Interviewer: The target is the minor capsid protein from Lachnospiraceae, possibly just one domain of it: MVIPKPPIETLVDEMVYEQITEKDDYQRPMYAAPVTISNVRIDRTTKYSYTSGGRDILYNAVIFCYSGMTTPLQDFITESRVTFDGQEHIITNVLKNHEPYSDAIYSIELEVV

The starting minibinder is: MSIEEIVERLKKKLEKYEKIIKKRGLPPFDMQSGFLEIIKRFLKKPIKKIEEENDEKLFEELEEEIKKIINEFYQRVFKKHIEEAIKRRKR

Modelled complex:
Amino acid sequence: MVIPKPPIETLVDEMVYEQITEKDDYQRPMYAAPVTISNVRIDRTTKYSYTSGGRDILYNAVIFCYSGMTTPLQDFITESRVTFDGQEHIITNVLKNHEPYSDAIYSIELEVV
Amino acid sequence: MSIEEIVERLKKKLEKYEKIIKKRGLPPFDMQSGFLEIIKRFLKKPIKKIEEENDEKLFEELEEEIKKIINEFYQRVFKKHIEEAIKRRKR
Repeated sequence: MVIPKPPIETLVDEMVYEQITEKDDYQRPMYAAPVTISNVRIDRTTKYSYTSGGRDILYNAVIFCYSGMTTPLQDFITESRVTFDGQEHIITNVLKNHEPYSDAIYSIELEVV
Repeated sequence: MSIEEIVERLKKKLEKYEKIIKKRGLPPFDMQSGFLEIIKRFLKKPIKKIEEENDEKLFEELEEEIKKIINEFYQRVFKKHIEEAIKRRKR
């Protein structure tokens, strides 16, 4: 049984994804060719983690991708670069949601800084 | 339990979940894992019974009705986001 996804009309954003490949001799990241990814939803909200010493930024945005609507759906990995709003961001966490009754991907959430 | 009973019970569960989303003021996108868990738990017994009876026609009928309910639920919870998207296209 395949569960319906949110209306595609809500996926109003676009981003450019550049997968990290390796680092050079100076520990600077190198990236694969850019891929334009359509039909995503970007929630531009900074989230904080609170400690006794203050607060730290966990992420500056979350990007919601849906199988069958986000195109192309990539095998996103952390440390890769995404660009939107004219700014480069780094993926710090990849959260995968699966269909309830199969191992198929339902959606992917990207936390970026 | 008939498909009609399964459908009515799912509608009620999703209405309760919709109230939680509204009360907490949460963006509907953040609630995807919780939504999927509700669906998984709710359909576990009905699907197991249909599979044991090997009733493919009943499974297809249930799947179609569940899709209708979930799409209606999404139309309600994403209403503002859909309206925003329509406004963007008319610009």

Designer: All structures and binding effects here come from computation rather than measurement.

Interviewer: The first round makes the binder swaps Ile70Val and Asn71Pro. In helix 3, Ile70 touches the target's Ile3 and Pro4, and Asn71 touches Pro4. What happens?

Designer: A large predicted loss, with no reliable placement on the target. Proline lacks the backbone hydrogen a helix needs, making it my suspect, though the swaps aren't separated. The starting design remains the incumbent, our best so far.

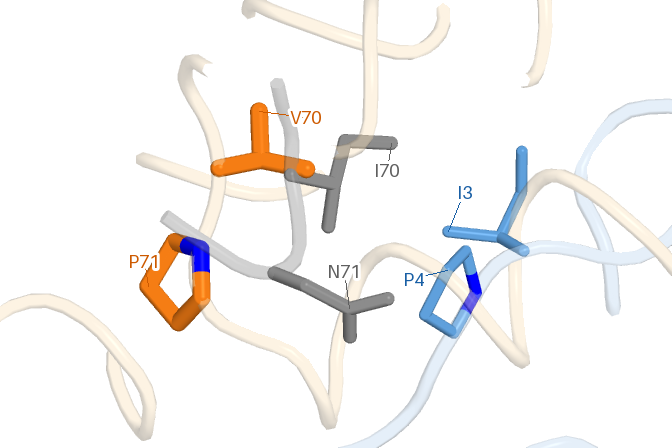
Ile70Val and Asn71Pro are overlaid on the earlier pose, with old side chains gray, new ones orange, and target Ile3 and Pro4 blue. Here and below, any dashes link polar atoms that lie close in one sampled model; the text follows the consensus of the predictions, so the two can differ.

Interviewer: What about Asn71Glu alone, beside that same target Pro4?

Designer: Predicted binding holds level, so the incumbent stays. Glutamate still touches Pro4, suggesting that this contact doesn't require asparagine.

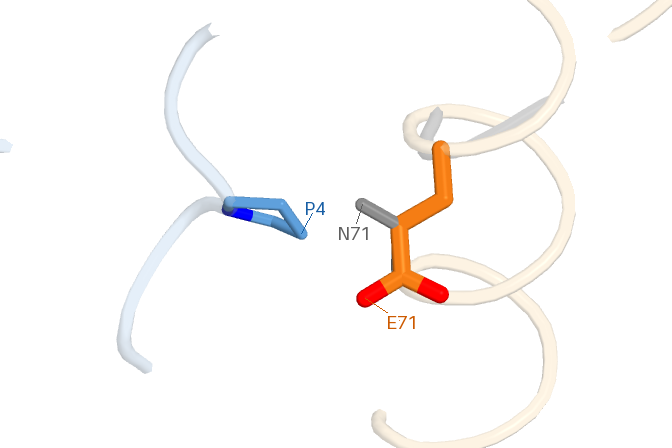
Asn71Glu is shown with target Pro4.

Interviewer: In binder helix 2, Leu43 rests against target Tyr101. How does Leu43Phe fare?

Designer: It brings a predicted loss. Phenylalanine still meets Tyr101, but the backbone hydrogen bonds linking binder Lys40 and Lys44 to that tyrosine disappear. The bulkier ring may push the target's loop out of position.

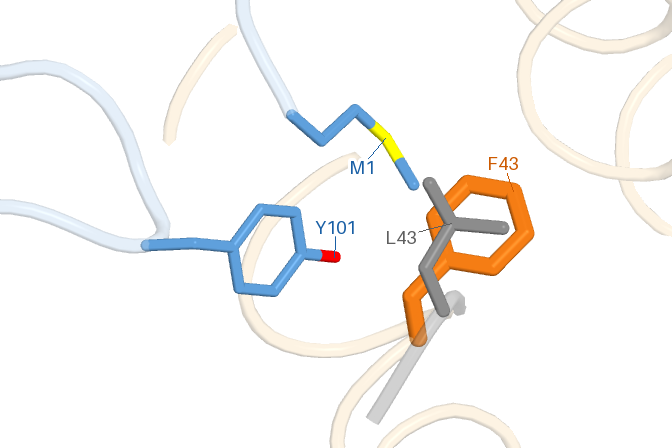
Leu43Phe appears with target Met1 and Tyr101.

Interviewer: And Ile47Val, trimming a side chain that touches target Met1 and Tyr101?

Designer: Essentially no predicted change, and it isn't kept. Valine holds Tyr101 but gives up Met1, while binder Leu43 gains a backbone hydrogen bond with Tyr101. Those changes may offset each other.

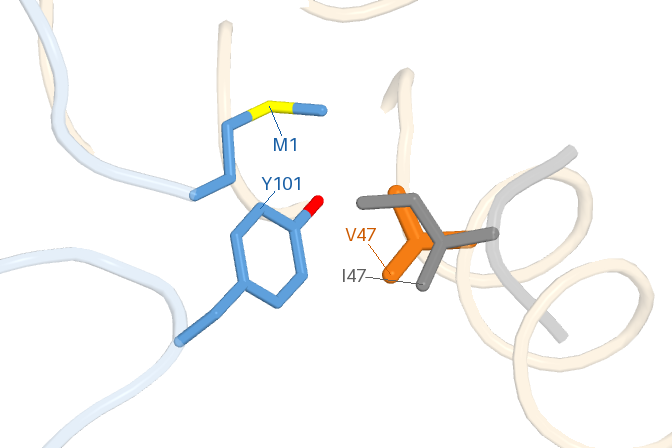
Ile47Val is drawn with target Met1 and Tyr101.

Interviewer: Next come Leu36Ser, Lys67Arg and Ile70Met. Leu36 lies against target Asn97, Pro100 and Tyr106, Lys67 against Pro4, and Ile70 against Ile3 and Pro4.

Designer: The predicted loss is large. Serine hydrogen-bonds to the backbone of target His98 and keeps Tyr106, but loses Asn97 and Pro100. Arginine only grazes Pro4, and methionine keeps Pro4 without Ile3. Thinner nonpolar packing probably outweighs the new bond, though I can't blame one swap.

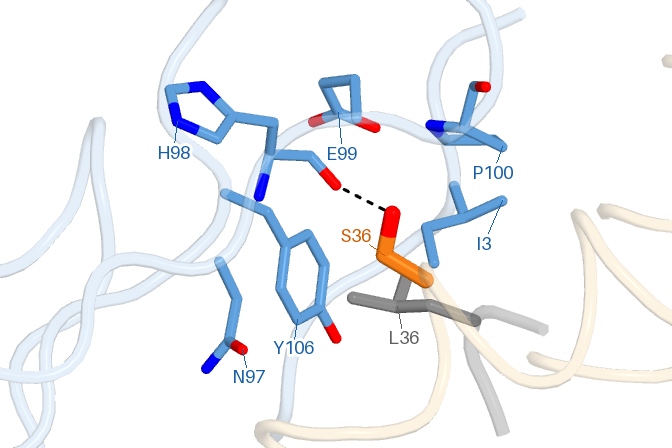
Leu36Ser is shown among target Ile3, Asn97, His98, Glu99, Pro100 and Tyr106.

Interviewer: Now Phe29Trp and Gln32Val join Leu43Phe, the swap beside target Tyr101. Phe29 contacts target Leu11, Arg41, Phe64 and Tyr66. Gln32 touches target Pro6 and Tyr66 and hydrogen-bonds to Tyr106.

Designer: Together they give a predicted loss. Tryptophan trades target Leu11 for Thr10, valine retains only Tyr66, and phenylalanine scarcely reaches Tyr101. Losing glutamine's hydrogen bond may hurt, but Leu43Phe is already unfavorable alone, so the other two may cost little.

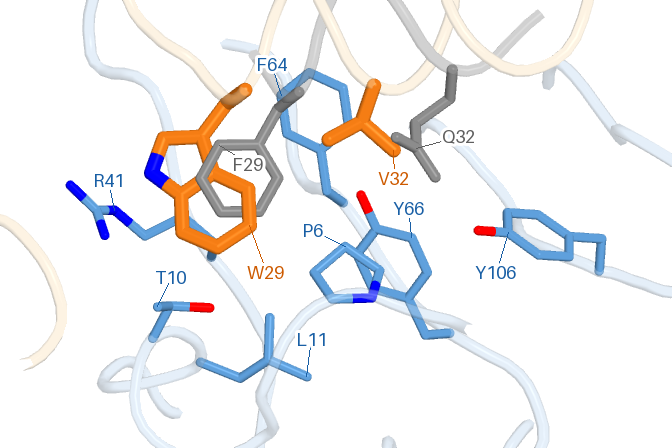
Phe29Trp and Gln32Val appear with target Pro6, Thr10, Leu11, Arg41, Phe64, Tyr66 and Tyr106.

Interviewer: What of Ile39Leu, Tyr74Val and Glu84Ala? Ile39 touches target Ile3. Tyr74 lies along target Lys5, Pro6 and Pro7 and hydrogen-bonds to Tyr106, while Glu84 forms a salt bridge with target Arg41.

Designer: That round ends in a large predicted loss, without a trustworthy pose. Valine can supply neither tyrosine's broad ring nor its hydroxyl, and alanine cannot pair with arginine. Either could matter, as could the altered branching at binder position 39.

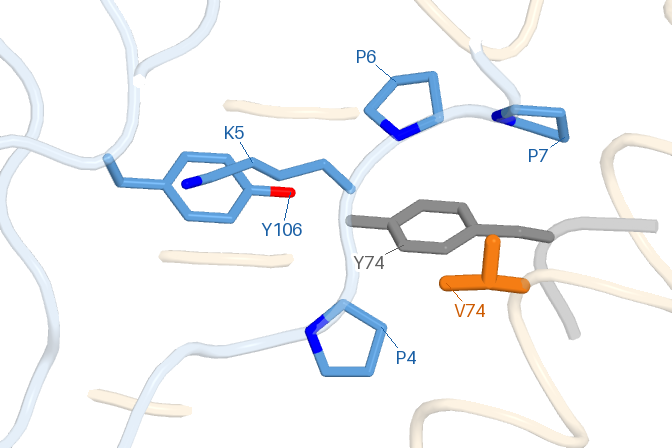
Tyr74Val is drawn with target Pro4, Lys5, Pro6, Pro7 and Tyr106.

Interviewer: Then Lys44Met, Phe78Leu and Ala85Asn. Lys44 has its backbone hydrogen bond with target Tyr101, Phe78 covers target Pro6, Pro7 and Thr10, and Ala85 touches target Glu9.

Designer: A loss is predicted. Methionine preserves the backbone bond, and asparagine bonds to Glu9's backbone and touches target Val12. However, leucine misses Pro7, and binder His81 leaves Thr10. Looser packing along this stretch is one possible cause.

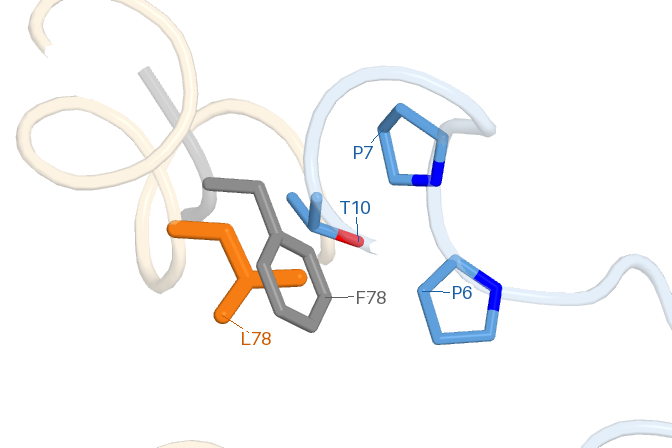
Phe78Leu is shown with target Pro6, Pro7 and Thr10.

Interviewer: How about Asp30Leu, Ile39Lys and Phe78Tyr? Asp30 sits near the like-charged target Asp43, Ile39 meets target Ile3, and Phe78 covers target Pro6, Pro7 and Thr10.

Designer: They produce a large predicted loss, and no dependable complex emerges. Removing a repulsion ought to help, so I suspect the cost of burying lysine's charge beside Ile3, although the other swaps could contribute.

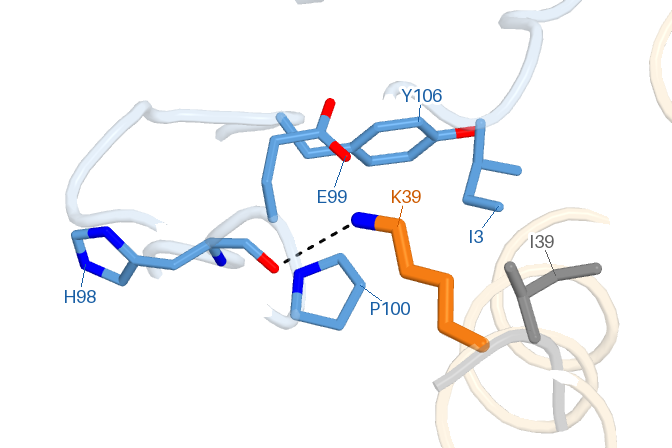
Ile39Lys appears with target Ile3, His98, Glu99, Pro100 and Tyr106.

Interviewer: Ile39Glu and Ile70Leu both replace residues touching target Ile3, with Ile70 also touching Pro4. What follows?

Designer: Again the predicted loss is large and the placement uncertain. Both charges at binder position 39 now accompany losses, consistent with a nonpolar site. But so does leucine, so shape may matter too, and none of these swaps occurs alone.

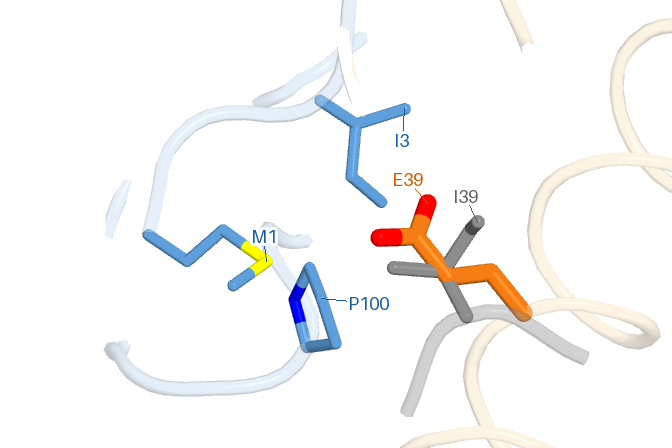
Ile39Glu is drawn with target Met1, Ile3 and Pro100.

Interviewer: Phe29Leu removes the ring that contacts target Leu11, Arg41, Phe64 and Tyr66. What does that do?

Designer: The prediction hardly moves, and the incumbent stands. Leucine keeps Phe64 and otherwise meets target Tyr59, Val62 and Glu109. That suggests a shifted pose with alternative packing.

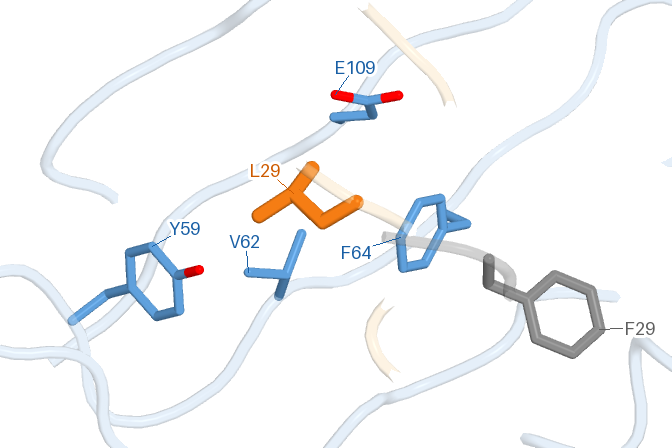
Phe29Leu is shown with target Tyr59, Val62, Phe64 and Glu109, the old binder overlaid on the new pose.

Interviewer: In binder helix 3, Glu63 touches target Met1 and hydrogen-bonds to the backbone of Val2. What about Glu63Tyr?

Designer: A predicted gain, making this the new incumbent. Tyrosine keeps both interactions and also rests against Val2, although binder Leu62 loses Met1. The ring probably suits the target's nonpolar N-terminus, while its hydroxyl still allows hydrogen bonding.

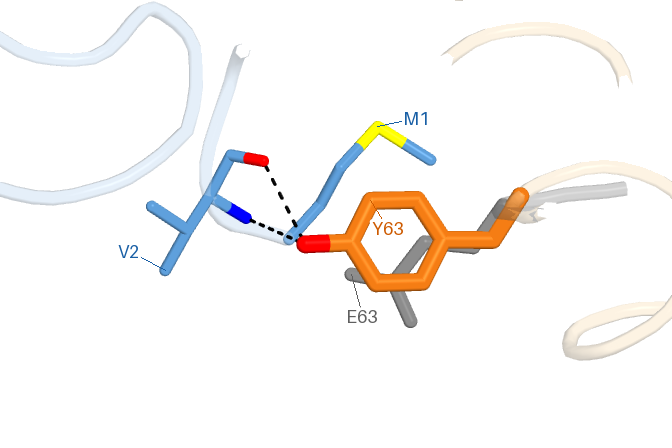
Glu63Tyr appears with target Met1 and Val2.

Interviewer: On that design come Lys40Glu, Ile70Val and Phe78Met. Lys40 touches target Pro100 and has a backbone bond with Tyr101. Ile70 meets target Ile3 and Pro4, and Phe78 meets Pro6, Pro7 and Thr10.

Designer: The combination shows a predicted loss. Glutamate keeps lysine's contacts and adds packing against Tyr101, valine keeps both partners, and methionine misses Pro7. Removing the ring or reversing the charge could be responsible.

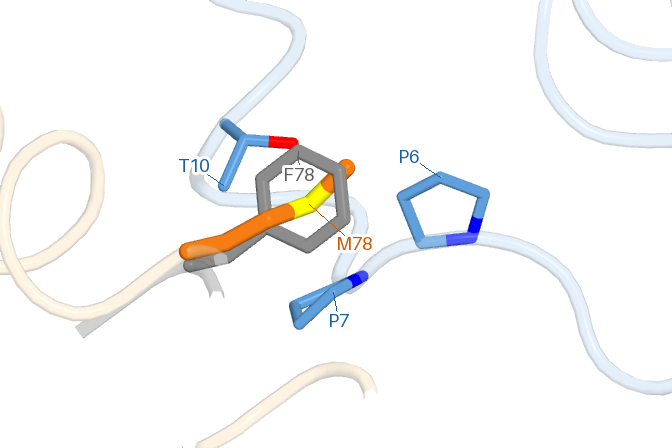
Phe78Met is drawn with target Pro6, Pro7 and Thr10.

Interviewer: Ile70Val returns beside target Ile3 and Pro4, now with Ala85Gly and Lys87Arg. Ala85 touches target Glu9, and Lys87 has no consistent partner.

Designer: This yields a predicted gain, and all three enter the incumbent. Valine keeps its contacts, glycine brushes target Glu9 and Val12, and Arg87 finds no lasting partner either. Binder Arg88 settles against Val12, perhaps given room by glycine, but the contacts don't clearly explain the gain. Binder Phe78 loses Pro7 here too, so that contact alone is unlikely to explain the earlier losses.

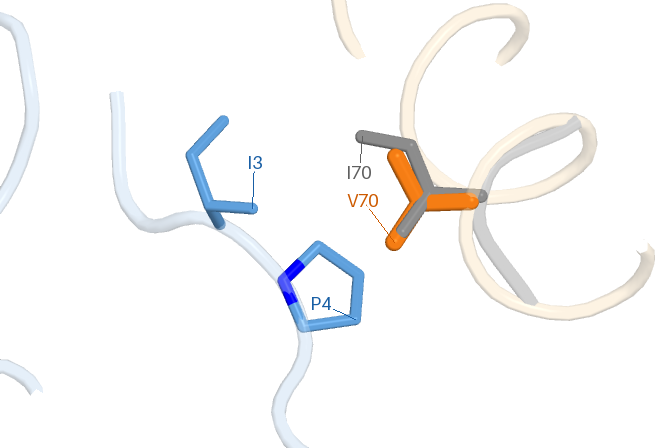
Ile70Val is shown with target Ile3 and Pro4.

Interviewer: Next are Phe35Tyr, Leu43Gln and Ile86Leu. Phe35 leans on target Ile3, Leu43 on Tyr101, and Ile86 just grazes target Glu9.

Designer: A large predicted loss results. Tyrosine makes no stable contact, glutamine moves to target Ile3 and Pro100, and leucine rests on Glu9. Binder Val70 loses Ile3, and Lys40 loses its backbone bond with Tyr101. Added polarity plausibly disrupts this nonpolar cluster.

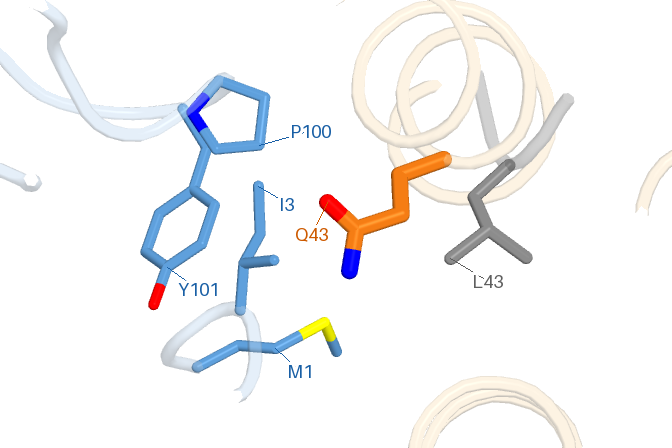
Leu43Gln appears with target Met1, Ile3, Pro100 and Tyr101.

Interviewer: Binder His81 now touches target Thr10 and Arg41. How does His81Glu compare?

Designer: It is a predicted tie, so histidine stays. Glutamate touches both residues but forms no salt bridge with Arg41, which may be why its charge adds nothing evident.

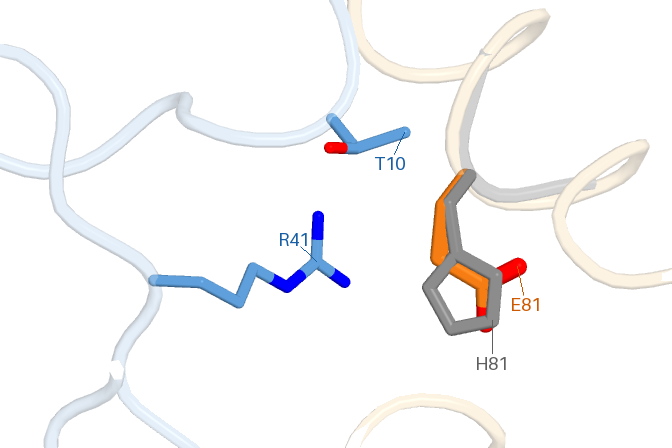
His81Glu is drawn with target Thr10 and Arg41.

Interviewer: What about Pro27Asn and Ser33Pro? Pro27, in a binder loop, brushes target Asp43, and Ser33, in helix 2, brushes target Asn97.

Designer: The pair earns a predicted gain and joins the incumbent. Asparagine hydrogen-bonds to Asp43, while proline only skims target Asn97 and Glu109. Binder Phe29 picks up target Pro6 and Leu11, and Gln32 regains its bond to Tyr106, though some packing on Tyr66 and Asn97 goes. Giving Asp43 a hydrogen-bond donor may explain the gain, but proline could also reshape the helix.

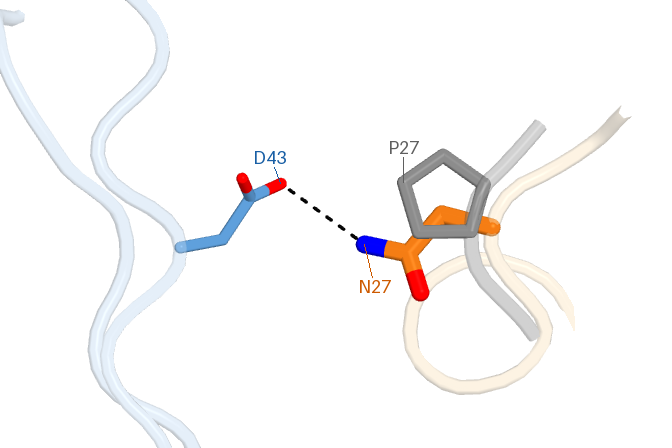
Pro27Asn is shown with target Asp43.

Interviewer: Glu84Gln and Arg88Glu change two salt bridges: Glu84's with target Arg41, and Arg88's with target Asp13. Arg88 also touches target Val12.

Designer: Neither gain nor loss is predicted, and the incumbent stays. Glutamine hydrogen-bonds to Arg41, while glutamate loses Asp13 and only skims Val12. These bridges may contribute little, perhaps because water competes for the charges.

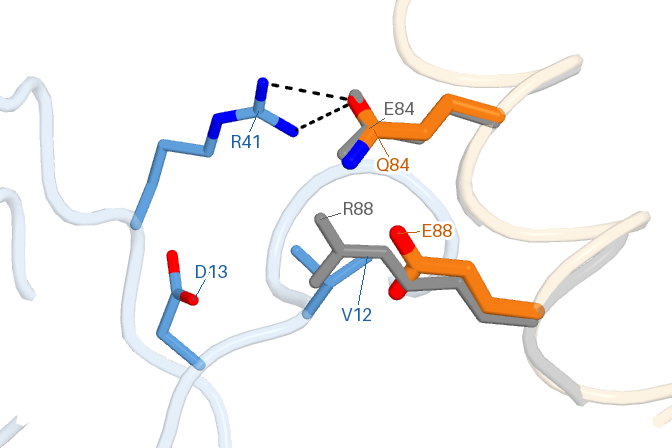
Glu84Gln and Arg88Glu appear with target Val12, Asp13 and Arg41.

Interviewer: Which design comes out best overall?

Designer: The one carrying Pro27Asn, Ser33Pro, Glu63Tyr, Ile70Val, Ala85Gly and Lys87Arg. It shows a large predicted gain over the start, with a confidently modelled interface. Its sequence is: MSIEEIVERLKKKLEKYEKIIKKRGLNPFDMQPGFLEIIKRFLKKPIKKIEEENDEKLFEELYEEIKKIVNEFYQRVFKKHIEEGIRRRKR

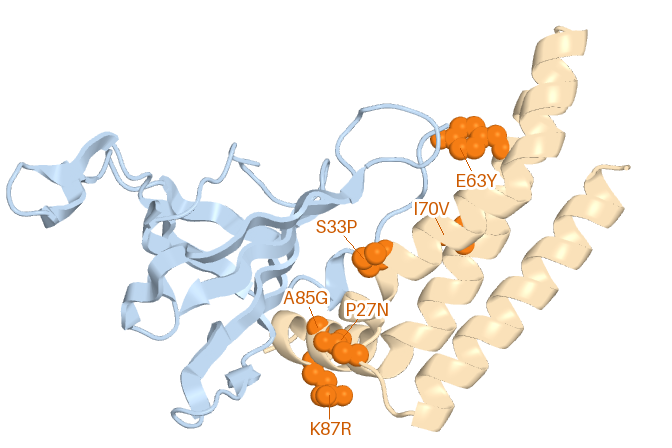
The whole final complex shows the target in pale blue and the binder in pale orange, with side chains changed from the start as orange spheres.

Interviewer: So what does this target want from a binder?

Designer: The predictions favor two helices that cover its N-terminal stretch with nonpolar side chains. Binder Phe35, Ile39 and a branched residue such as Val70 surround target Ile3, while the rings of binder Tyr74 and Phe78 cover the proline-rich segment. Much of that evidence comes from combined swaps. The clearest single lesson is tyrosine at binder position 63, offering both packing and a hydrogen bond at target Met1 and Val2.

Elsewhere, they favor leucines at binder positions 36 and 43, against target Pro100, Tyr101 and Tyr106, a hydrophobic residue at 29 facing target Phe64, and possibly a hydrogen-bond donor at 27 for target Asp43. Binder positions 47, 71, 81, 84 and 88 appear more forgiving.

They disfavor phenylalanine at binder position 43 and, less certainly, charged or polar groups around target Ile3, smaller side chains at binder positions 36, 74 and 78, and proline in the middle of helix 3.